Scientist: The target is the surface layer protein A domain-containing protein from Lactobacillus.

Target sequence: MRRKAKGLISLAAAMSVFAVFANLNEQKADAAFVSRQATCTWKSRANITTGWFTLHGKGYSYPNSGKVTSAWITSGSAMFNTIVNKKHWTYKTPRGMHLMGQATDKCAVGTQWAYVPISSDTRTVGVQF

Starting binder: SMSEEEHYAVLFLIQKALESEPSPRVRELVSRLIERYKEYIDLGEPSEDLEEEIFDLMDQIREELQ

Modelled complex:
């Protein structure tokens, strides 16, 4: 007995009923559609941000189940960098669904006459529902 | 190591040099600059030798473009 609930039939019975009710209410409250996100940032050797992307998801998440109902990627980059090959996918997990996002930061110099690739890096992030 | 401004200066100079028909000399210098700069960013650590070479190439290109 961690806390005494004075005047109840028995603490064990009261705690069991409360725990079930609380879990049911918690699941209903946590069952509302939720938004979750994760951001990946690219930095140059000078530790300067060259690009970023954010994986966004909407869905529902219960303690032991979950589902992604929508997902998208937003992105931005510094001059000479472009965020390309943006994609997302999901997979089932024991406790729900994992949402993955991936993109590539390409650094290049382009002119009317020439295209000069400098570097390319692909990164992946994930969000659990 | 190279600052943010220095990194952009490299990229802007490459762009400027290639925007119009560069001379054979400028084309050669720009090719070397591109090669050294890619080596610098791929190295993953600072290199004063590469930095000096990059800055020297940039100075030569700027002189040719005057």
């Amino acid at each position: 007995m961690r806390r005494k609930a004075k005047g109840l039939i028995s603490l064990a019975a009261a705690m069991s009923v409360f725990a079930v009710f609380a879990n049911l209410n918690e699941q209903k409250a946590d069952a509302a559609f939720v938004s979750r996100q994760a951001t990946c940032t690219w930095k140059s050797r000078a530790n300067i941000t060259t690009g970023w992307f954010t994986l966004h998801g909407k869905g529902y998440s219960y303690p032991n189940s979950g589902k992604v109902t929508s997902a998208w990627i937003t992105s931005g980059s510094a001059m000479f960098n472009t965020i390309v090959n943006k994609k997302h996918w999901t997979y089932k997990t024991p406790r729900g669904m994992h949402l993955m996002g991936q993109a590539t930061d390409k650094c290049a110099v382009g002119t009317q006459w020439a295209y000069v690739p400098i570097s390319s890096d692909t990164r992946t992030v994930g969000v659990q529902f | 190591s190279m600052s943010e401004e220095e990194h952009y200066a490299v990229l802007f100079l490459i762009q400027k040099a290639l925007e119009s028909e560069p001379s054979p000399r400028v084309r050669e210098l720009v090719s070397r600059l591109i090669e050294r700069y890619k080596e610098y960013i791929d190295l993953g650590e600072p290199s004063e030798d590469l930095e000096e070479e990059i800055f020297d190439l940039m100075d030569q290109i700027r002189e040719e473009l005057q």

Colleague: Every structure and binding effect here is computed by a prediction model, not measured.

Scientist: What does Gln15Ser + Leu18Met do to the binder? In helix 1, Gln15 rests on target Val109, while Leu18 grazes target Thr111, Trp113, Ala114 and Val116.

Colleague: That mutant is predicted to bind far worse. Met18 lies against target Thr111 and makes a backbone hydrogen bond to it, but Ser15 hardly reaches the target. Lost packing at 15 may outweigh the gain.

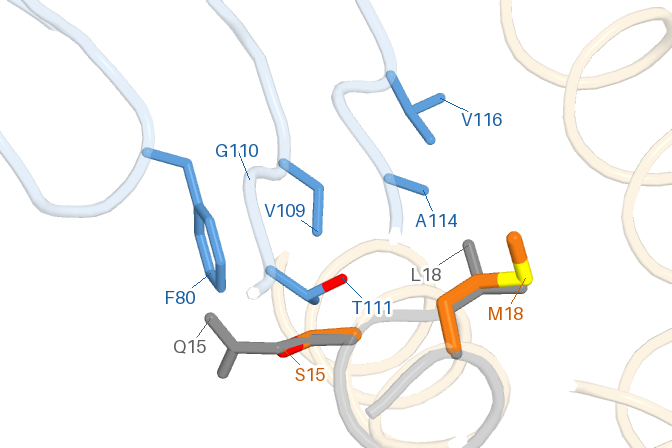
Gln15Ser + Leu18Met near target Val109 and Thr111, with old side chains gray, new ones orange and target residues blue. Dashes in these pictures mark polar contacts in a single prediction; a bond that most other predictions lack is treated as absent in the text.

Scientist: And Gln15Val + Leu18Gln, at the same positions?

Colleague: Computed binding goes down sharply. The binder cannot be placed reliably, so there are no contacts to show which mutation is responsible.

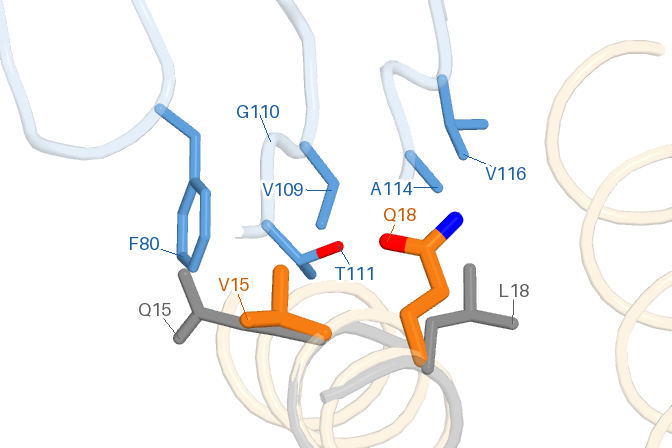
Gln15Val + Leu18Gln laid onto the earlier pose, near target Val109 and Thr111.

Scientist: What about Leu18Met + Tyr40Gly? Tyr40, in helix 2, leans on target Arg45 and makes a backbone hydrogen bond to it.

Colleague: It is inferior by the score, so the starting design remains the baseline. Met18 again bonds to target Thr111, but Gly40 keeps neither contact. Glycine removes the ring and may also loosen the helix.

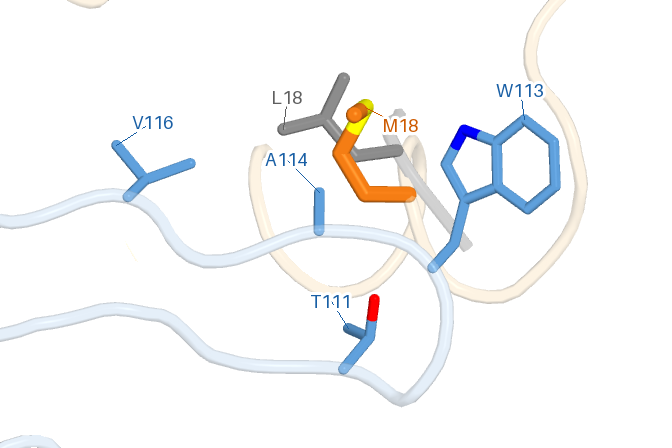
Leu18Met beside target Thr111, Trp113 and Ala114.

Scientist: Take Phe12Tyr + Leu18Lys + Tyr37Glu + Glu45Arg. Phe12 contacts target Met79 and Phe80, Tyr37 meets target Ile118, and the binder's loop residue Glu45 has a backbone hydrogen bond to target Arg45.

Colleague: These mutations are expected to reduce affinity greatly, and no dependable binding arrangement emerges. New charges beside hydrophobic target residues are a plausible cause, though none is isolated.

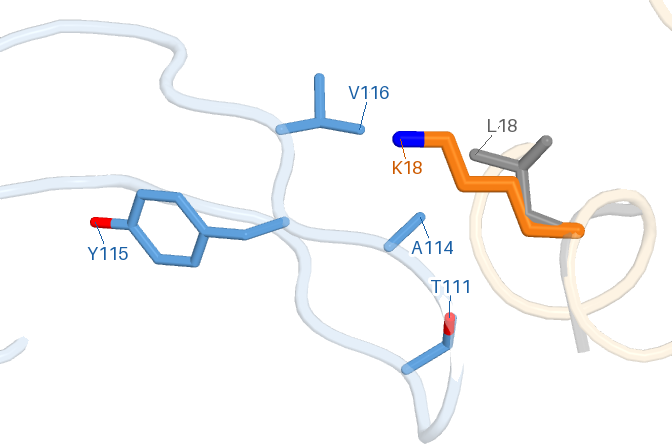
Leu18Lys laid onto the earlier pose, near target Ala114 and Val116.

Scientist: How does Glu19Gln + Asp42Ser fare? Glu19, just past helix 1, sits against target Thr111, and Asp42 in helix 2 has no lasting contact.

Colleague: It is predicted to bind better and becomes the baseline. Backbone hydrogen bonds now link binder Gln19, Leu18 and Leu43 to target Trp113, Thr111 and Arg45, respectively. Leu18 also meets target Ala114, while Ser42 only brushes target Arg45. Removing the negative charges may let both regions settle, but their contributions cannot be separated.

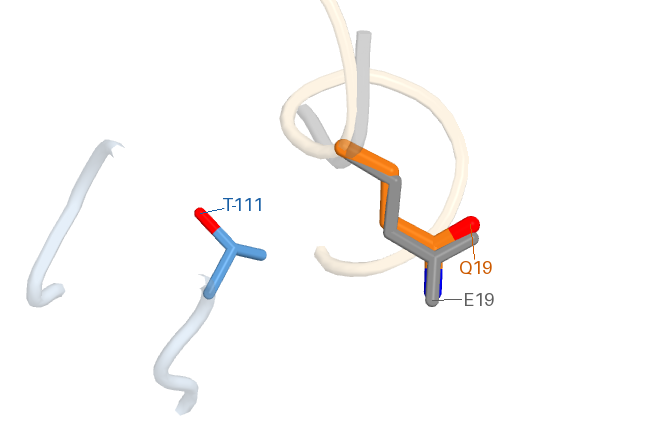
Glu19Gln beside target Thr111.

Scientist: What happens with Phe12Arg + Gln15Gly? Phe12 covers target Met79 and Phe80, and Gln15 touches target Val109.

Colleague: The pair is predicted to destabilize the complex severely. Arg12 keeps only target Phe80, Gly15 makes glancing contacts, and binder Leu18 loses its hydrogen bond. Probably neither replacement covers this nonpolar patch well.

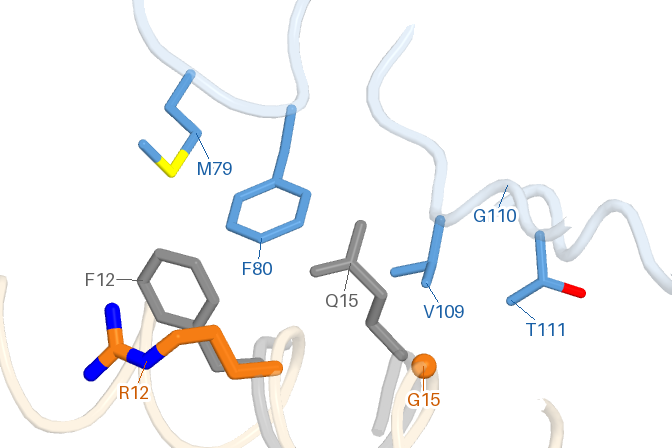
Phe12Arg + Gln15Gly near target Met79, Phe80 and Val109.

Scientist: And Glu21Pro alone? That loop glutamate has no consistent partner on the target.

Colleague: Computed binding goes up, and the mutation is kept. Pro21 rests against target Trp113. Proline rings pack well on aromatic faces, and the restricted backbone may also steady the loop.

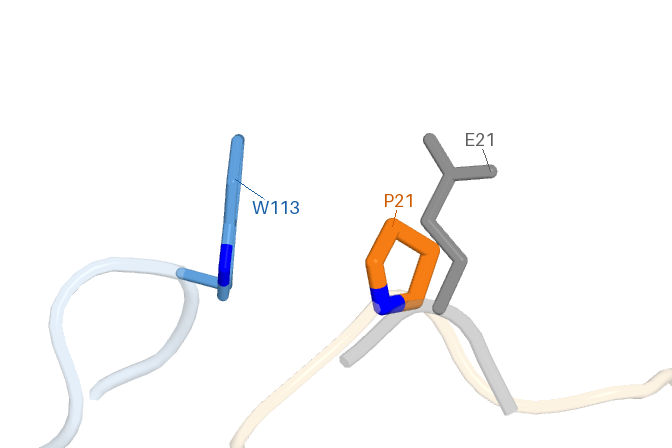
Glu21Pro beside target Trp113.

Scientist: Consider Leu18Trp + Ser31Ala + Ile34Val + Leu43Ala. Leu18 bonds to target Thr111 and touches Ala114. In helix 2, Ser31 has no steady partner and Ile34 meets target Val116. Leu43, in the following loop, bonds to target Arg45.

Colleague: This mutant is superior by the score and becomes the baseline. Trp18 keeps the backbone bond and spreads across target Thr111, Trp113 and Ala114. Val34 and Ala43 preserve the earlier contacts, Ala31 adds none, and binder Ile14 gains target Val116. The broad indole ring is a likely contributor, but it arrives with three other mutations.

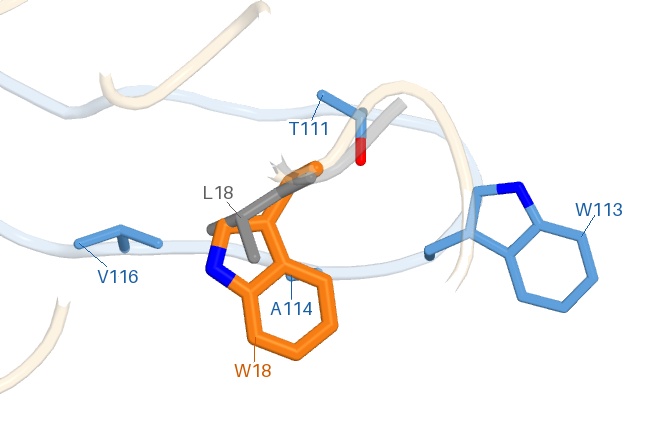
Leu18Trp among target Thr111, Trp113, Ala114 and Val116.

Scientist: What does Pro21Tyr do, where proline lies against target Trp113?

Colleague: Computed binding is essentially unchanged, so Pro21 stays. Tyrosine meets the same tryptophan, suggesting that either ring supplies a suitable surface.

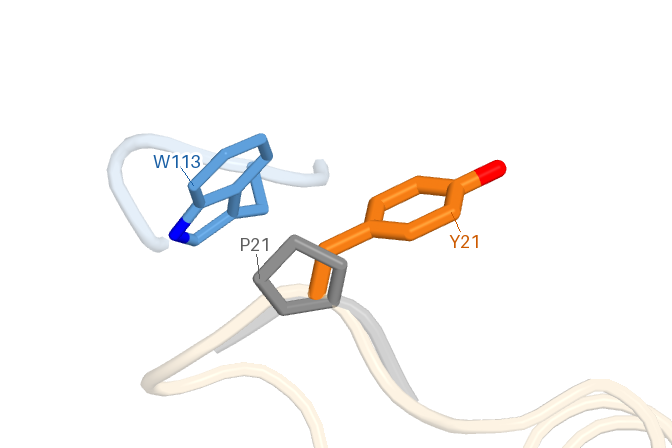
Pro21Tyr beside target Trp113.

Scientist: How about Gln19Met + Glu45Gln? Gln19 has its backbone bond to target Trp113, and Glu45 now only skims target Arg45.

Colleague: It is predicted to bind much worse. Met19 lies on target Thr111, as the original glutamate did, and the backbone bonds from binder positions 18 and 19 disappear. Gln45 has no stable contact. The disturbance around 19 looks the likelier cause, though this pair cannot establish that.

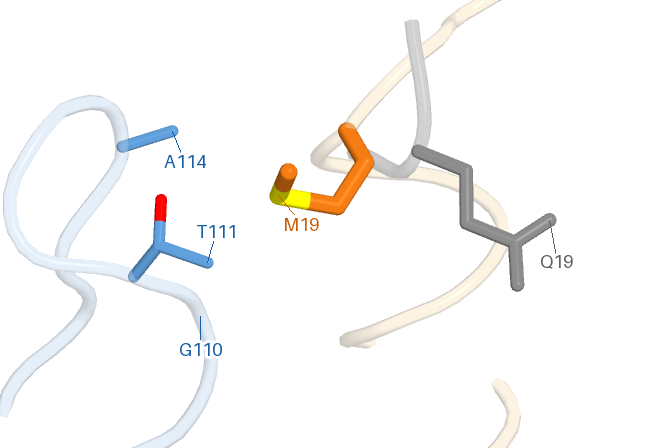
Gln19Met near target Gly110, Thr111 and Ala114.

Scientist: Take Phe12Leu + Ile14Gln + Gln19Phe + Ala43Glu. Phe12 contacts target Met79 and Phe80, and Ile14 target Val109 and Val116. Gln19 and Ala43 bond to target Trp113 and Arg45, respectively.

Colleague: By the score it is far inferior, and its position on the target is uncertain. Shrinking one hydrophobic side chain and making another polar could weaken the face of helix 1, but the loop mutations may matter too.

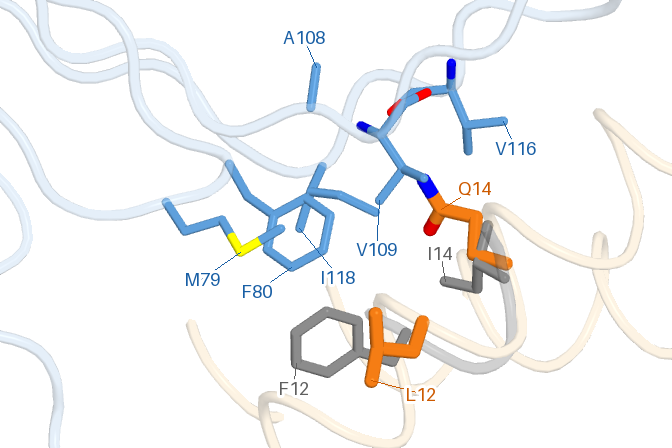
Phe12Leu + Ile14Gln laid onto the earlier pose, near target Met79, Phe80, Val109 and Val116.

Scientist: And Gln15Ser + Pro21Ser? Gln15 now touches target Phe80 and Val109, and Pro21 target Trp113.

Colleague: Computed binding goes down steeply. Ser15 scarcely reaches the target, Ser21 has no regular contact, and binder Trp18 also loses target Trp113. Serine seems too small and polar to replace that packing.

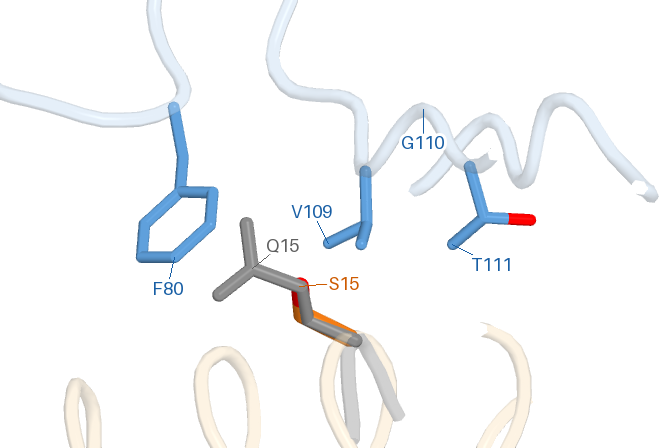
Gln15Ser near target Phe80 and Val109.

Scientist: What about Leu11Val + Trp18Met? Leu11, in helix 1, spans target Phe80, Val109 and Ile118, while Trp18 covers target Thr111, Trp113 and Ala114.

Colleague: The pair is expected to reduce affinity substantially. Val11 reaches only target Phe80. Met18 keeps the backbone bond but lies against target Ala114 alone. Both side chains are smaller, and probably leave gaps at the interface.

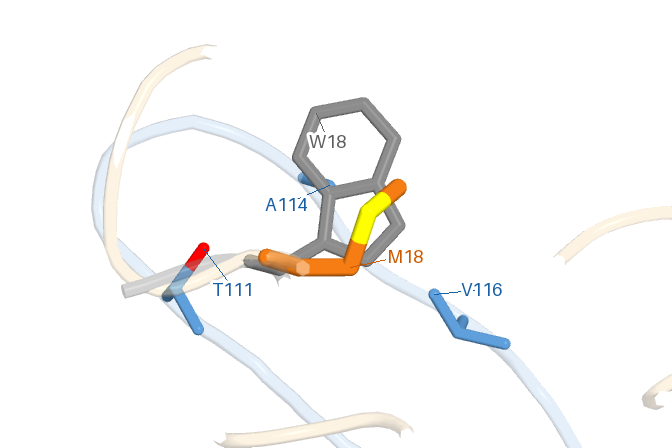
Trp18Met near target Thr111, Ala114 and Val116, with the old binder laid onto the new pose.

Scientist: How does Glu45Asp compare? The binder's glutamate only brushes target Arg45.

Colleague: It is predicted to bind about equally well, and the baseline stands. Asp45 has no persistent contact, and binder Tyr40 loses its backbone bond to target Arg45, so that bond appears dispensable here.

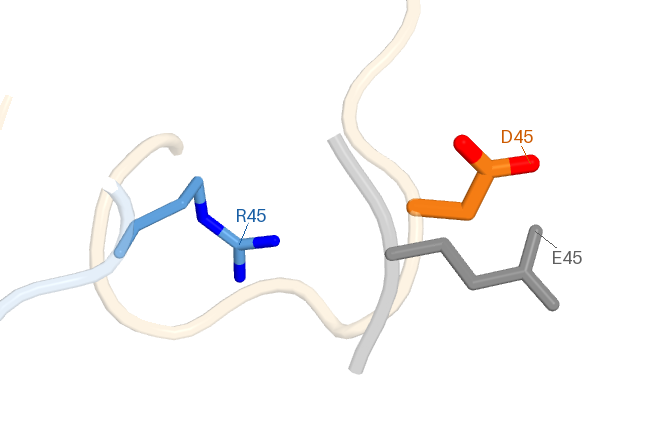
Binder Glu45Asp beside target Arg45.

Scientist: Consider Ser20Phe + Pro21Phe + Ile41Asn + Pro46Asp. Ser20 grazes target Trp113 and Pro21 rests on it. Ile41 in helix 2 skims target Arg45, Ile118 and Ser119, and loop residue Pro46 leans on target Arg45.

Colleague: Computed binding stays roughly level, so none is kept. Phe21 rests on target Trp113, Phe20 and Asn41 make only light contact, and Asp46 forms a salt bridge with target Arg45. Binder Val34 and Lys38 gain contacts too. The contacts don't explain why these additions bring no benefit.

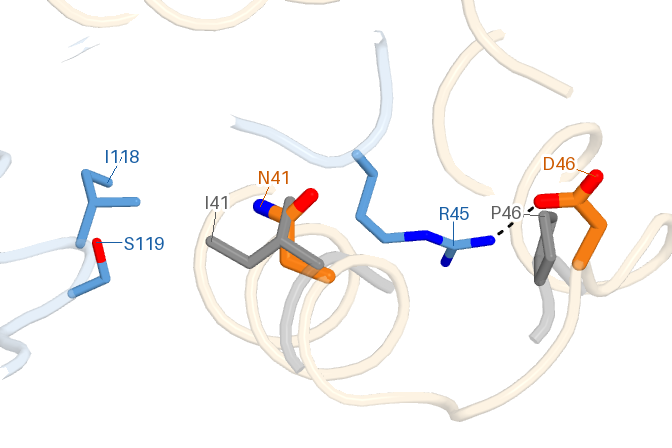
Ile41Asn + Pro46Asp near target Arg45, Ile118 and Ser119.

Scientist: And Gly44Tyr? That loop glycine is just within reach of target Arg45.

Colleague: It is comparable by the score, and Gly44 remains. Tyr44 makes a backbone hydrogen bond to that arginine, which may merely replace a bond to water.

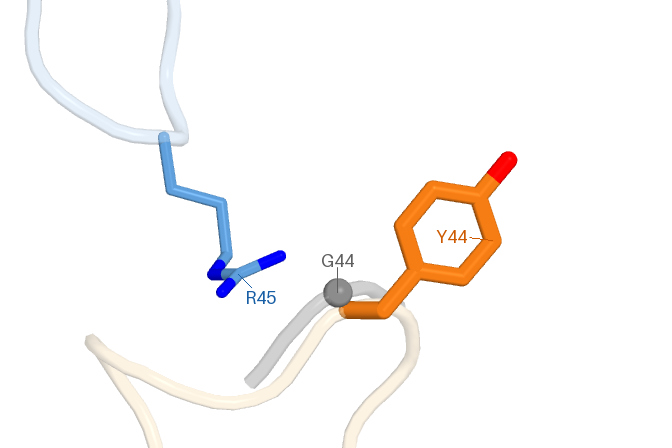
Gly44Tyr beside target Arg45.

Scientist: What happens with Tyr8Phe + Trp18Thr + Val34Tyr + Tyr37Trp? Tyr8 in helix 1 meets target Phe80, and Trp18 covers target Thr111, Trp113 and Ala114. Val34 and Tyr37 touch target Val116 and Ile118, respectively.

Colleague: They are predicted to destabilize the complex greatly, leaving no trustworthy placement. Losing the indole at 18 could remove packing, while larger rings at 34 and 37 could crowd the target strand.

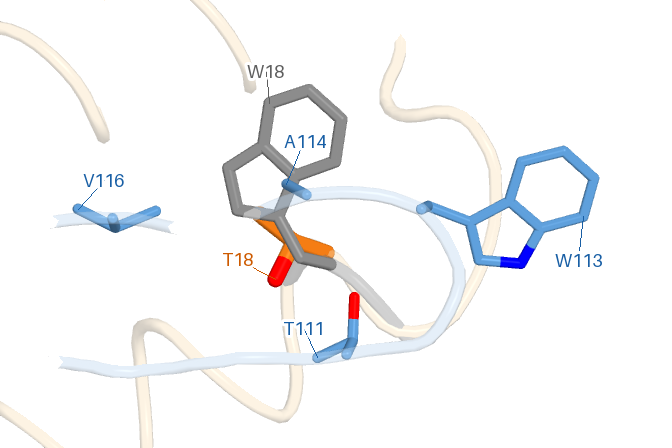
Trp18Thr laid onto the earlier pose, near target Thr111, Trp113 and Ala114.

Scientist: What about Lys38Met? Lys38, in helix 2, lies against target Ile118.

Colleague: It is predicted to bind far worse and cannot be positioned with confidence. Methionine should offer similar nonpolar packing, so lysine's charged tip may matter. It hydrogen-bonds to the backbone of target Pro117 in some other mutants, but the baseline's contacts don't explain the loss.

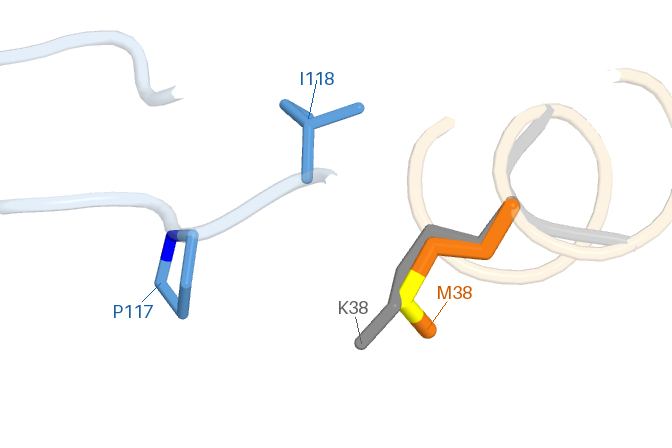
Lys38Met laid onto the earlier pose, near target Pro117 and Ile118.

Scientist: Which design comes out best overall?

Colleague: The one carrying Leu18Trp + Glu19Gln + Glu21Pro + Ser31Ala + Ile34Val + Asp42Ser + Leu43Ala. It is predicted to bind far better than the start, with a confidently modelled interface.

Final binder: SMSEEEHYAVLFLIQKAWQSPPSPRVRELVARLVERYKEYISAGEPSEDLEEEIFDLMDQIREELQ

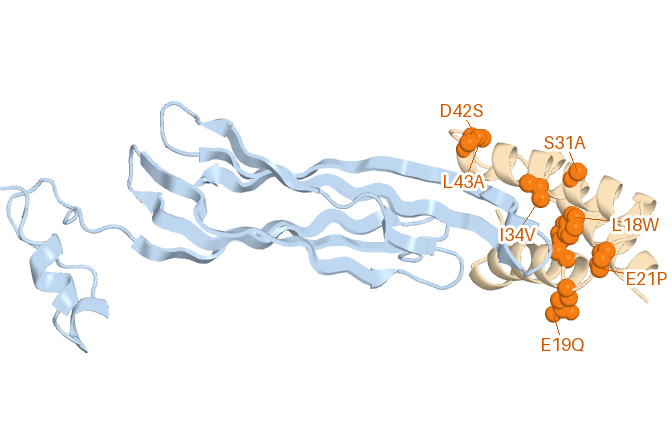
The final complex, with the target pale blue, the binder pale orange and side chains that differ from the start as orange spheres.

Scientist: What does this target want from a binder?

Colleague: The predictions favor broad hydrophobic coverage. Binder Tyr8, Leu11, Phe12 and Ile14, with the long side chain of Gln15, cover target Met79, Phe80, Val109 and nearby strand residues. From helix 2, Val34, Tyr37 and Lys38 cover target Val116 and Ile118. Around target Trp113, the favored binder has a large aromatic at 18, glutamine at 19 and a ring at 21, with backbone hydrogen bonds from 18 and 19. Binder Tyr40, Ala43 and Pro46 hold target Arg45, where extra polar contacts bring no clear predicted gain.

The predictions argue against replacing Lys38 with methionine. They also disfavor shrinking positions 11, 15 or 18, placing glycine at 40, and adding charges to the hydrophobic face, although those warnings rest on combined mutations.